# Nanobody swaps against a DUF427 domain-containing protein

The target is a DUF427 domain-containing protein from Spirochaetia, possibly a single domain of the full protein. Its site spans strands and loops, mixing aromatic and aliphatic side chains with a basic stretch near the C-terminus.

Target sequence: MAEHYAEIQKVEGPFRVEYNGNVLAESDYAMELQEYHPSYEFQPVYYLPDSALHKDEFQSNDHQTSCPIKGKAAYLDLKLDGETVENIAWTYPNPLESARELENTYAFDPAKKVKIFRNGEQITRWGIRKKS

Starting nanobody (VHH, 123 residues): EVQLVESGGGLVQPGGSLRLSCAASGFTLSKRINSWVRQAPGKGLEWIGTIDQDGTTDYNPSLKSLVTISRDNSKNTLYLQMNSLRAEDTATYYCAAFPAETDDDSSPPGSYWGQGTTVTVSS

Computed backbone of the complex, before any changes:
Amino acid sequence: MAEHYAEIQKVEGPFRVEYNGNVLAESDYAMELQEYHPSYEFQPVYYLPDSALHKDEFQSNDHQTSCPIKGKAAYLDLKLDGETVENIAWTYPNPLESARELENTYAFDPAKKVKIFRNGEQITRWGIRKKS
Amino acid sequence: EVQLVESGGGLVQPGGSLRLSCAASGFTLSKRINSWVRQAPGKGLEWIGTIDQDGTTDYNPSLKSLVTISRDNSKNTLYLQMNSLRAEDTATYYCAAFPAETDDDSSPPGSYWGQGTTVTVSS
């Protein structure tokens, strides 16, 4: 059976998330979500604990998406100096059992000009590619 | 606001055919890798197939003779044609849009999923 699934593991940092030179989050660790697919290789997504966020700049919004692996996602906007960056981060407030380890963690969207660093190296690739 | 909405599910008799639709809004389907997957009751997610940015399809070998994926870029809509349906094809069917790794991309990194549409194959 050709399955599409995910595995989650805690991985060491340090992790740092930046927007226009502003530090949005820092953590000694992240929850690494790795999806597996029969024909495509997925890049991992890193979810930082709630305690890592510089929360004063974030605001919840009404946007929701759904995933049959992780559950329903809720989104945050960044509000900084009169600028709003919509849906800069997401979280699963009530994750499905297979993704329970993502509870109270947040992932950031690099397409919103967010830079994500692990051990001082910027993570520059996301998405999927066909397996060779 | 990013959204994928599947439709076209329902009750169908064995041997029948069904076409599912997946309408996207808030982003362009053809800039992502699009996929259909299904989940039978009590089972994991089974991959059905993918269609890439160029329109090239790839299918689960066990389903290849029974399904066809197509995309109408002018309607931003993905389709799944299913033929010769059997009871074991009873499942919730999801469309997904995965971020492509290459190109000029400012595309969001997360996968987008629909809410699913249920197909029941029963007499």

All structures and binding effects described here are computed, not measured. Numbering runs sequentially along each chain and follows no antibody scheme. Every swap is made in the binder, on the best design so far, called the baseline.

## 1. S106Y

Binder S106 lies in CDR3 and has no lasting contact with the target. The predicted affinity with S106Y about equals that of the baseline, so serine stays. The tyrosine only grazes target A111, probably burying too little of its ring to matter.

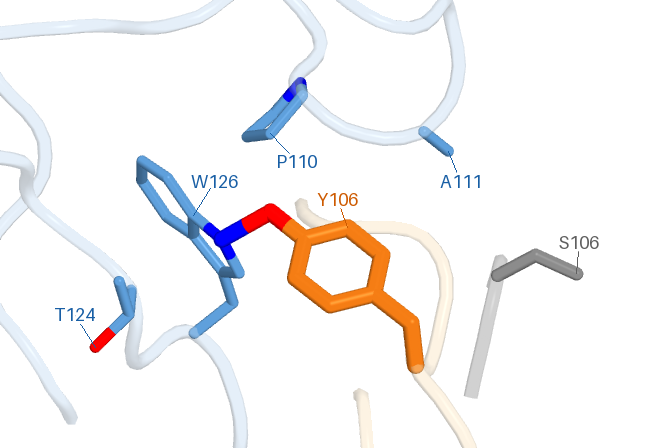
S106Y near target P110, A111, T124 and W126, with the old side chain gray, the new one orange and target residues blue. Throughout, dashed lines are the polar contacts of just the one model drawn; a bond that most other predictions lack is treated as absent in the text.

## 2. I33M

In CDR1, I33 rests against target Y40 and I128. Should I33M be adopted, the target is expected to be held more weakly, and the swap is dropped. Methionine reaches the same residues, but binder D58 loses its hydrogen bond to target S39. A longer, more flexible chain may fit less snugly than branched isoleucine and shift the neighboring interface.

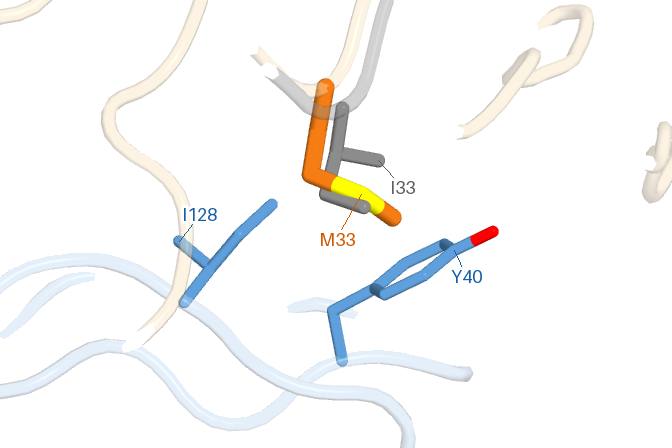
I33M with target Y40 and I128.

## 3. F98L

The ring of F98, in CDR3, sits against target H4, F42 and I128. Computationally, the F98L mutant binds far less well than the baseline and is set aside. Leucine keeps only the I128 contact, and the backbone hydrogen bond between binder L45 and target H4 disappears. Hydrophobicity alone seems insufficient: spanning these residues probably takes a broad, flat ring.

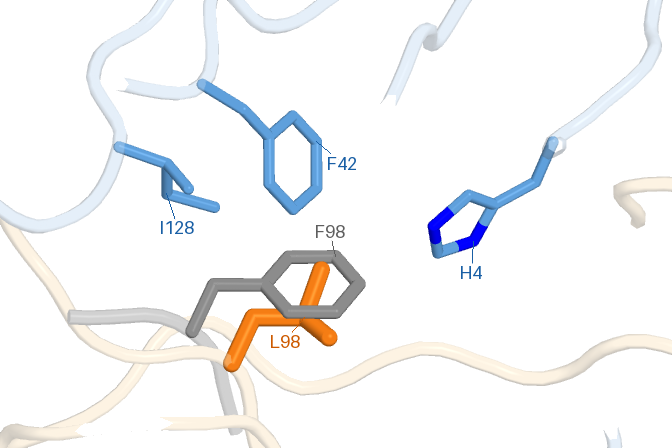
F98L with target H4, F42 and I128.

## 4. E101S

CDR3 residue E101 forms salt bridges with target R125 and R129, leans on R129, and shares a backbone hydrogen bond with target I128. The predicted verdict on E101S is a loss, so glutamate stays. Serine preserves the backbone bond but gives up the side-chain contacts. The likely cost is the missing negative charge and reach beside the target's arginines.

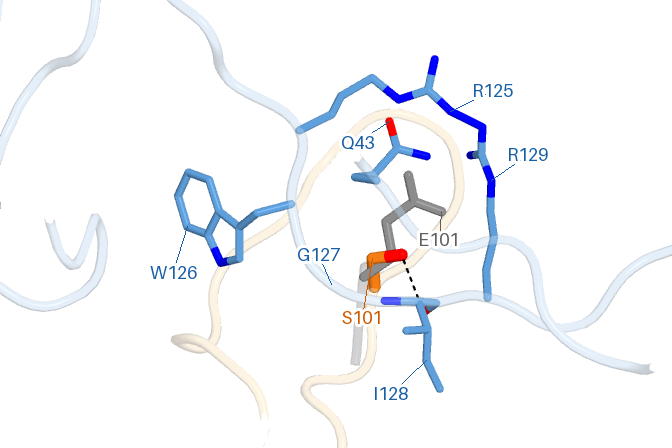
E101S with target Q43 and the stretch from R125 to R129.

## 5. P109Y

Binder P109, in CDR3, touches target D109, P110 and W126. The predicted affinity conferred by P109Y exceeds that of the baseline, and this mutant becomes the new baseline. Tyrosine lies against target P110, A111 and W126. Its ring plausibly covers more of this patch, where proline and tryptophan are both good partners for an aromatic side chain.

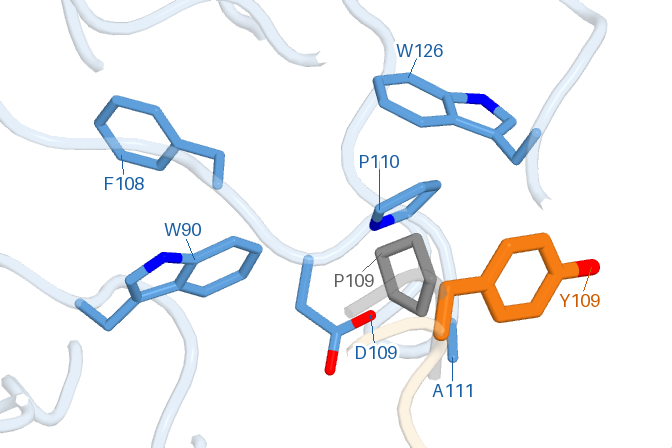
P109Y with target W90, F108, D109, P110, A111 and W126.

## 6. I33R

Arginine replaces the CDR1 isoleucine that contacts target Y40 and I128. Should I33R be adopted, the modelled hold on the target becomes far weaker, so isoleucine remains. The mutant cannot be placed reliably on the target, leaving its contacts unknown. A long, charged chain presumably suits this nonpolar spot poorly, especially with target R129 and K130 nearby.

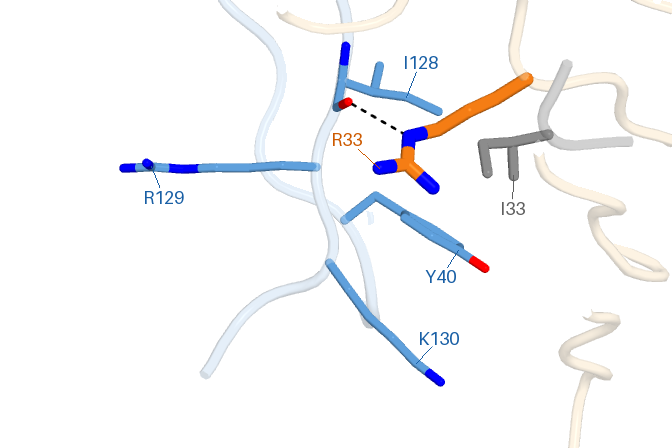
I33R with target Y40, I128, R129 and K130.

## 7. D52T

D52, in CDR2, only brushes target Y40. Computationally, the binder carrying D52T compares favorably with the baseline, which now becomes P109Y+D52T. Threonine makes the same marginal contact, so the contacts do not explain the gain. Removing a charge beside the aromatic ring might lower the cost of shedding water, but that is conjecture.

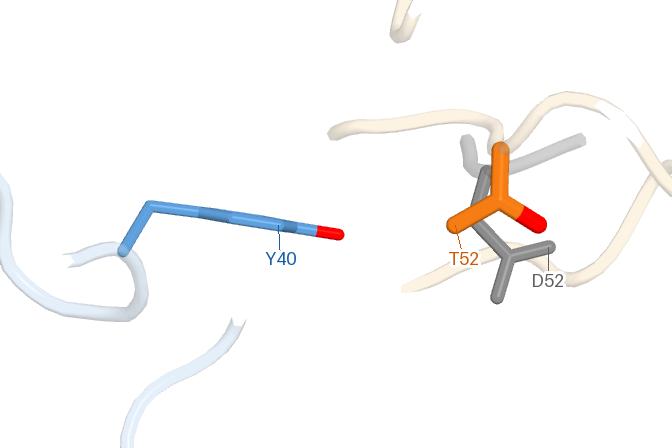
D52T with target Y40.

## 8. I33N

This swap puts asparagine in CDR1 where isoleucine meets target Y40 and I128. The computed verdict on I33N is a large loss, and the baseline stands. Asparagine hardly reaches Y40 and leaves I128. Binder P99 also loses its backbone hydrogen bond to target I128, while binder E101 loses the hydrogen bond and packing it has with target Q43 in the baseline. Since asparagine is close to isoleucine in size, its polarity and shape are the likely problem, with effects that spread to CDR3.

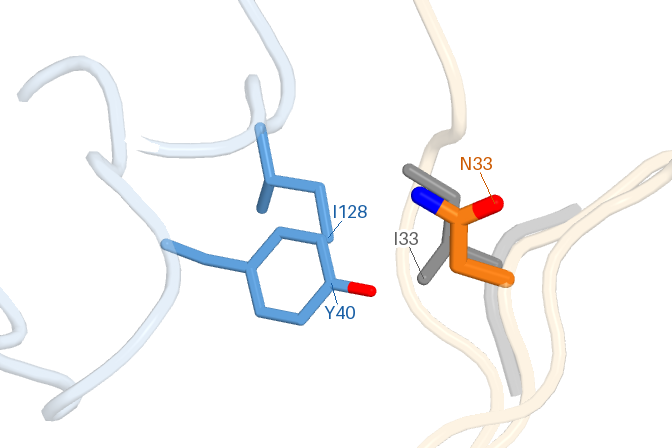
I33N with target Y40 and I128.

## 9. D105Y

D105, in CDR3, makes glancing contact with target P110 and A111. The predicted affinity with D105Y roughly matches the baseline's, and the swap is not kept. Tyrosine does settle against target P110 and W126. The added contact brings no clear benefit, perhaps because it remains partly exposed at the edge of the interface.

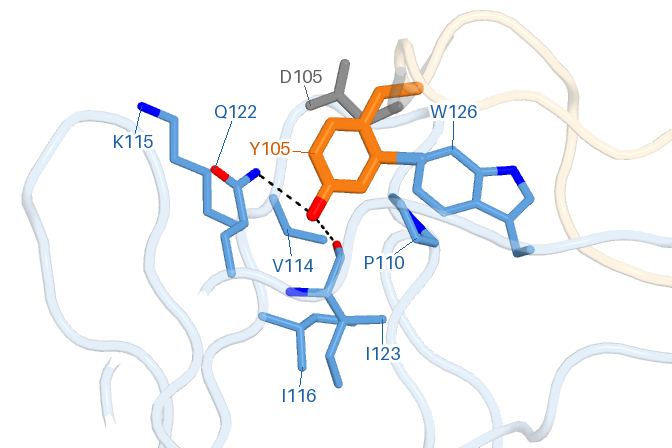
D105Y with target residues including P110, V114, I123 and W126.

## 10. I33F

Phenylalanine takes the place of CDR1 I33 against target Y40 and I128. Should I33F be adopted, the target is predicted to be held far more weakly, so the baseline is unchanged. The ring keeps both partners and also reaches target R129, so lost contacts do not account for the result. The space probably suits a compact, branched hydrophobe and takes a rigid ring only with strain.

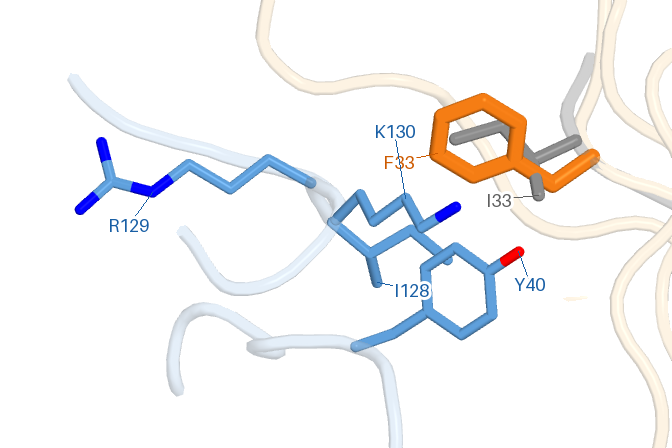
I33F with target Y40, I128, R129 and K130.

## 11. A100Y

A100, in CDR3, lightly touches target W126, G127 and I128. Computationally, the A100Y mutant binds much less well than the baseline and is discarded. Tyrosine shows the same faint contacts, which leaves the drop unexplained. One possibility is that its bulk strains the loop between binder P99 and E101, both of which pair with the backbone of target I128.

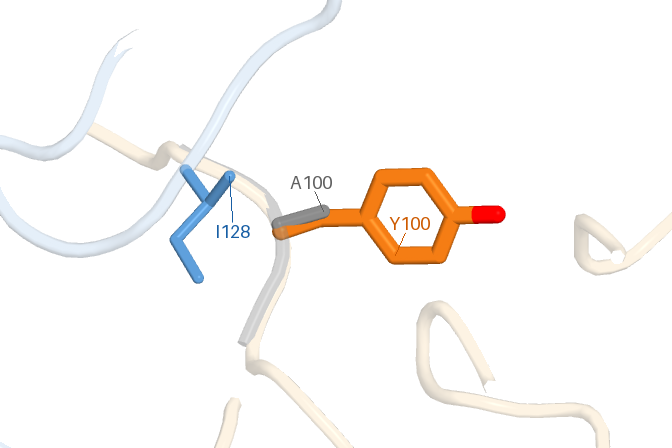
A100Y with target I128.

## 12. P108V

Binder P108, in CDR3, skims target A111. The predicted verdict on P108V is neutral, and proline stays. Valine touches A111 just as lightly, suggesting that neither side chain contributes much and that the loop can do without proline's rigidity here.

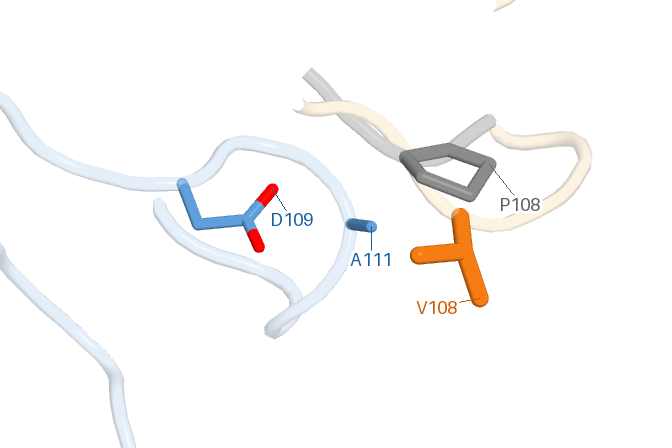
P108V with target D109 and A111.

## 13. D105W

Tryptophan replaces the CDR3 aspartate that grazes target P110 and A111. The modelled affinity conferred by D105W is about level with the baseline's, so aspartate is retained. The indole rests on target W126. As with tyrosine, any benefit of an aromatic contact here may be too small to outweigh the cost of holding a large side chain still.

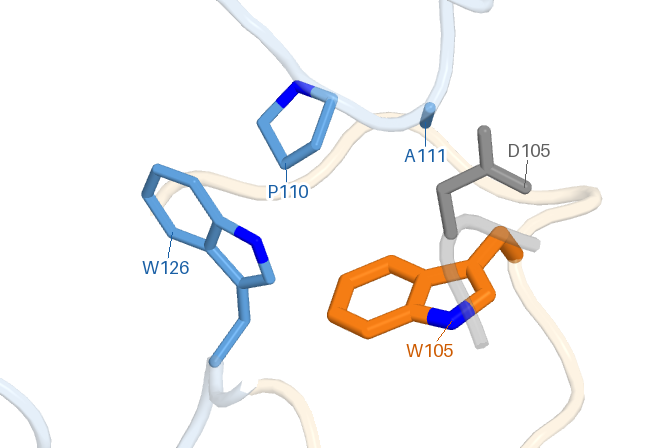
D105W with target P110, A111 and W126, the old binder overlaid on the new pose.

## 14. S106F

Phenylalanine goes in at CDR3 S106, which has no stable target partner. Should S106F be adopted, the target is expected to be held about as tightly, and the swap is left out. The ring only brushes target K113. Together with S106Y, this suggests a position too peripheral to bury an aromatic group.

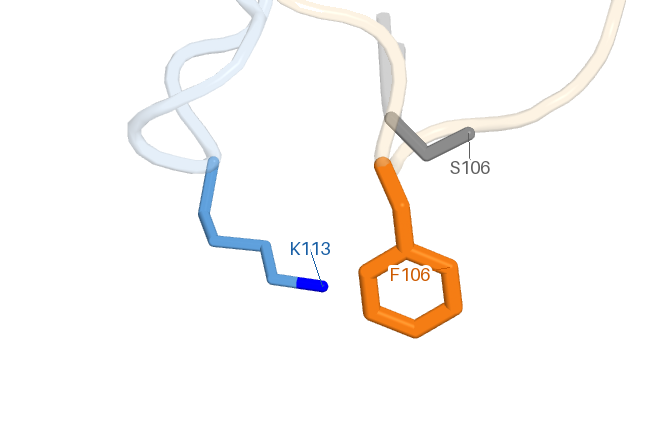
S106F with target K113.

## 15. F98A

This swap removes the CDR3 ring that contacts target H4, F42 and I128. Computationally, the binder carrying F98A compares very unfavorably with the baseline, so phenylalanine stays. No trustworthy bound arrangement emerges, and contacts cannot be assigned. A methyl group probably leaves a gap in the interface, consistent with leucine also being too small.

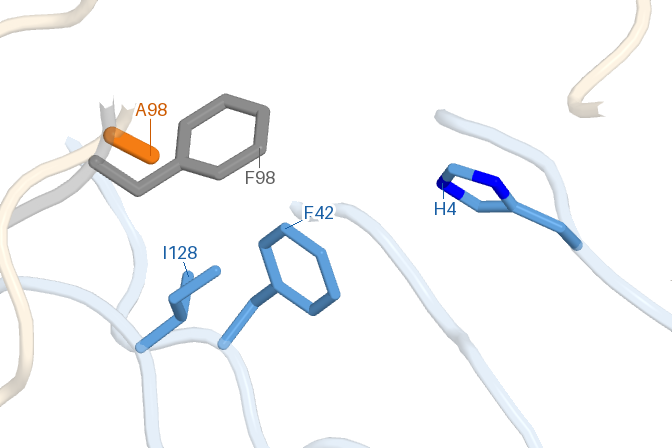
F98A with target H4, F42 and I128.

## 16. T102Q

T102, in CDR3, sits just within reach of target T124, R125 and W126. The computed verdict on T102Q is neutral, leaving the baseline as it is. Glutamine makes no persistent target contact, which implies that threonine's light touches are worth little.

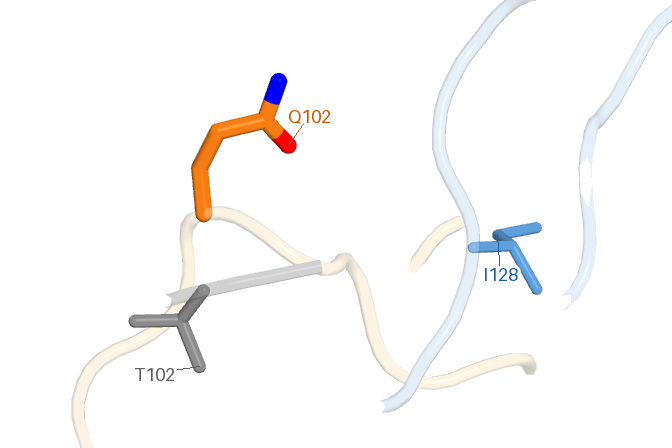
T102Q with target I128.

## 17. G110M

Binder G110, in CDR3, has no side chain and no consistent contact with the target. The predicted affinity conferred by G110M exceeds that of the baseline, and the swap is carried forward. Methionine lies against target W90, although binder E101 loses its hydrogen bond to target Q43. A flexible, sulfur-containing chain fits well against an indole, and this new nonpolar contact likely outweighs the lost bond.

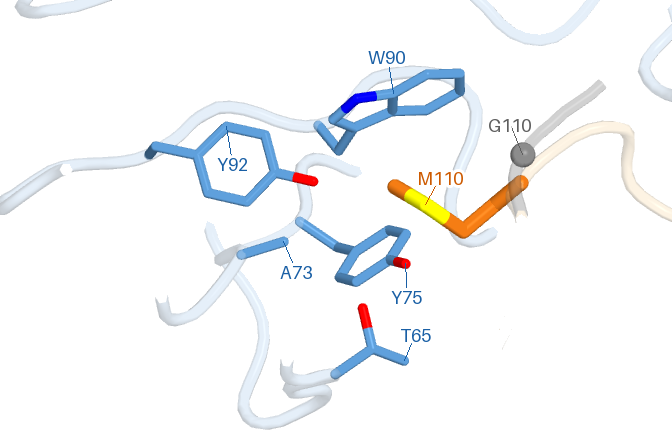
G110M with target T65, A73, Y75, W90 and Y92.

## The best design

The best design is P109Y+D52T+G110M. It is predicted to bind far better than the starting nanobody, and its interface is modelled with confidence.

Final sequence: EVQLVESGGGLVQPGGSLRLSCAASGFTLSKRINSWVRQAPGKGLEWIGTITQDGTTDYNPSLKSLVTISRDNSKNTLYLQMNSLRAEDTATYYCAAFPAETDDDSSPYMSYWGQGTTVTVSS

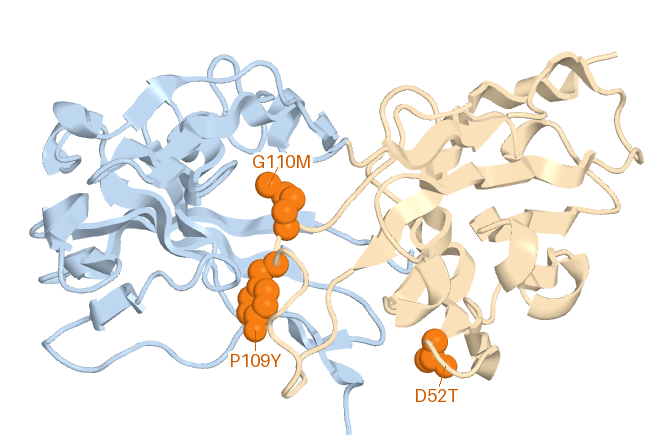
The whole final complex, with the target pale blue, the binder pale orange and side chains that differ from the start as orange spheres.

## What this target wants from a binder

The predictions favor closely fitted nonpolar side chains around target I128. Binder position 33 does best with compact, branched isoleucine, which also meets target Y40, and position 98 with phenylalanine, which extends to target H4 and F42. Binder P99 and E101 pair with the backbone of target I128, and glutamate is preferred to serine at 101, where it keeps a salt bridge to target R125 in the final design.

The predicted gains come from tyrosine at binder 109 against target P110, A111 and W126, methionine at binder 110 against target W90, and threonine at binder 52, for unclear reasons. In the final model, binder Y109 also makes a backbone hydrogen bond to target D109.

Much of the remaining interface is never varied, so its preferences are untested. Binder framework residues L45 and W47 pair with the backbone of target H4 and A2, respectively, while binder L45, Y94 and W113 gather around target P68. In CDR2, T50 meets target Y40, and D58 engages target S39 and K130.

The predictions disfavor longer, aromatic, polar or charged replacements at binder 33, smaller side chains at 98, tyrosine's bulk at 100 and loss of the acid at 101. The swaps tried at binder 102, 105, 106 and 108 change little, even where they add contact.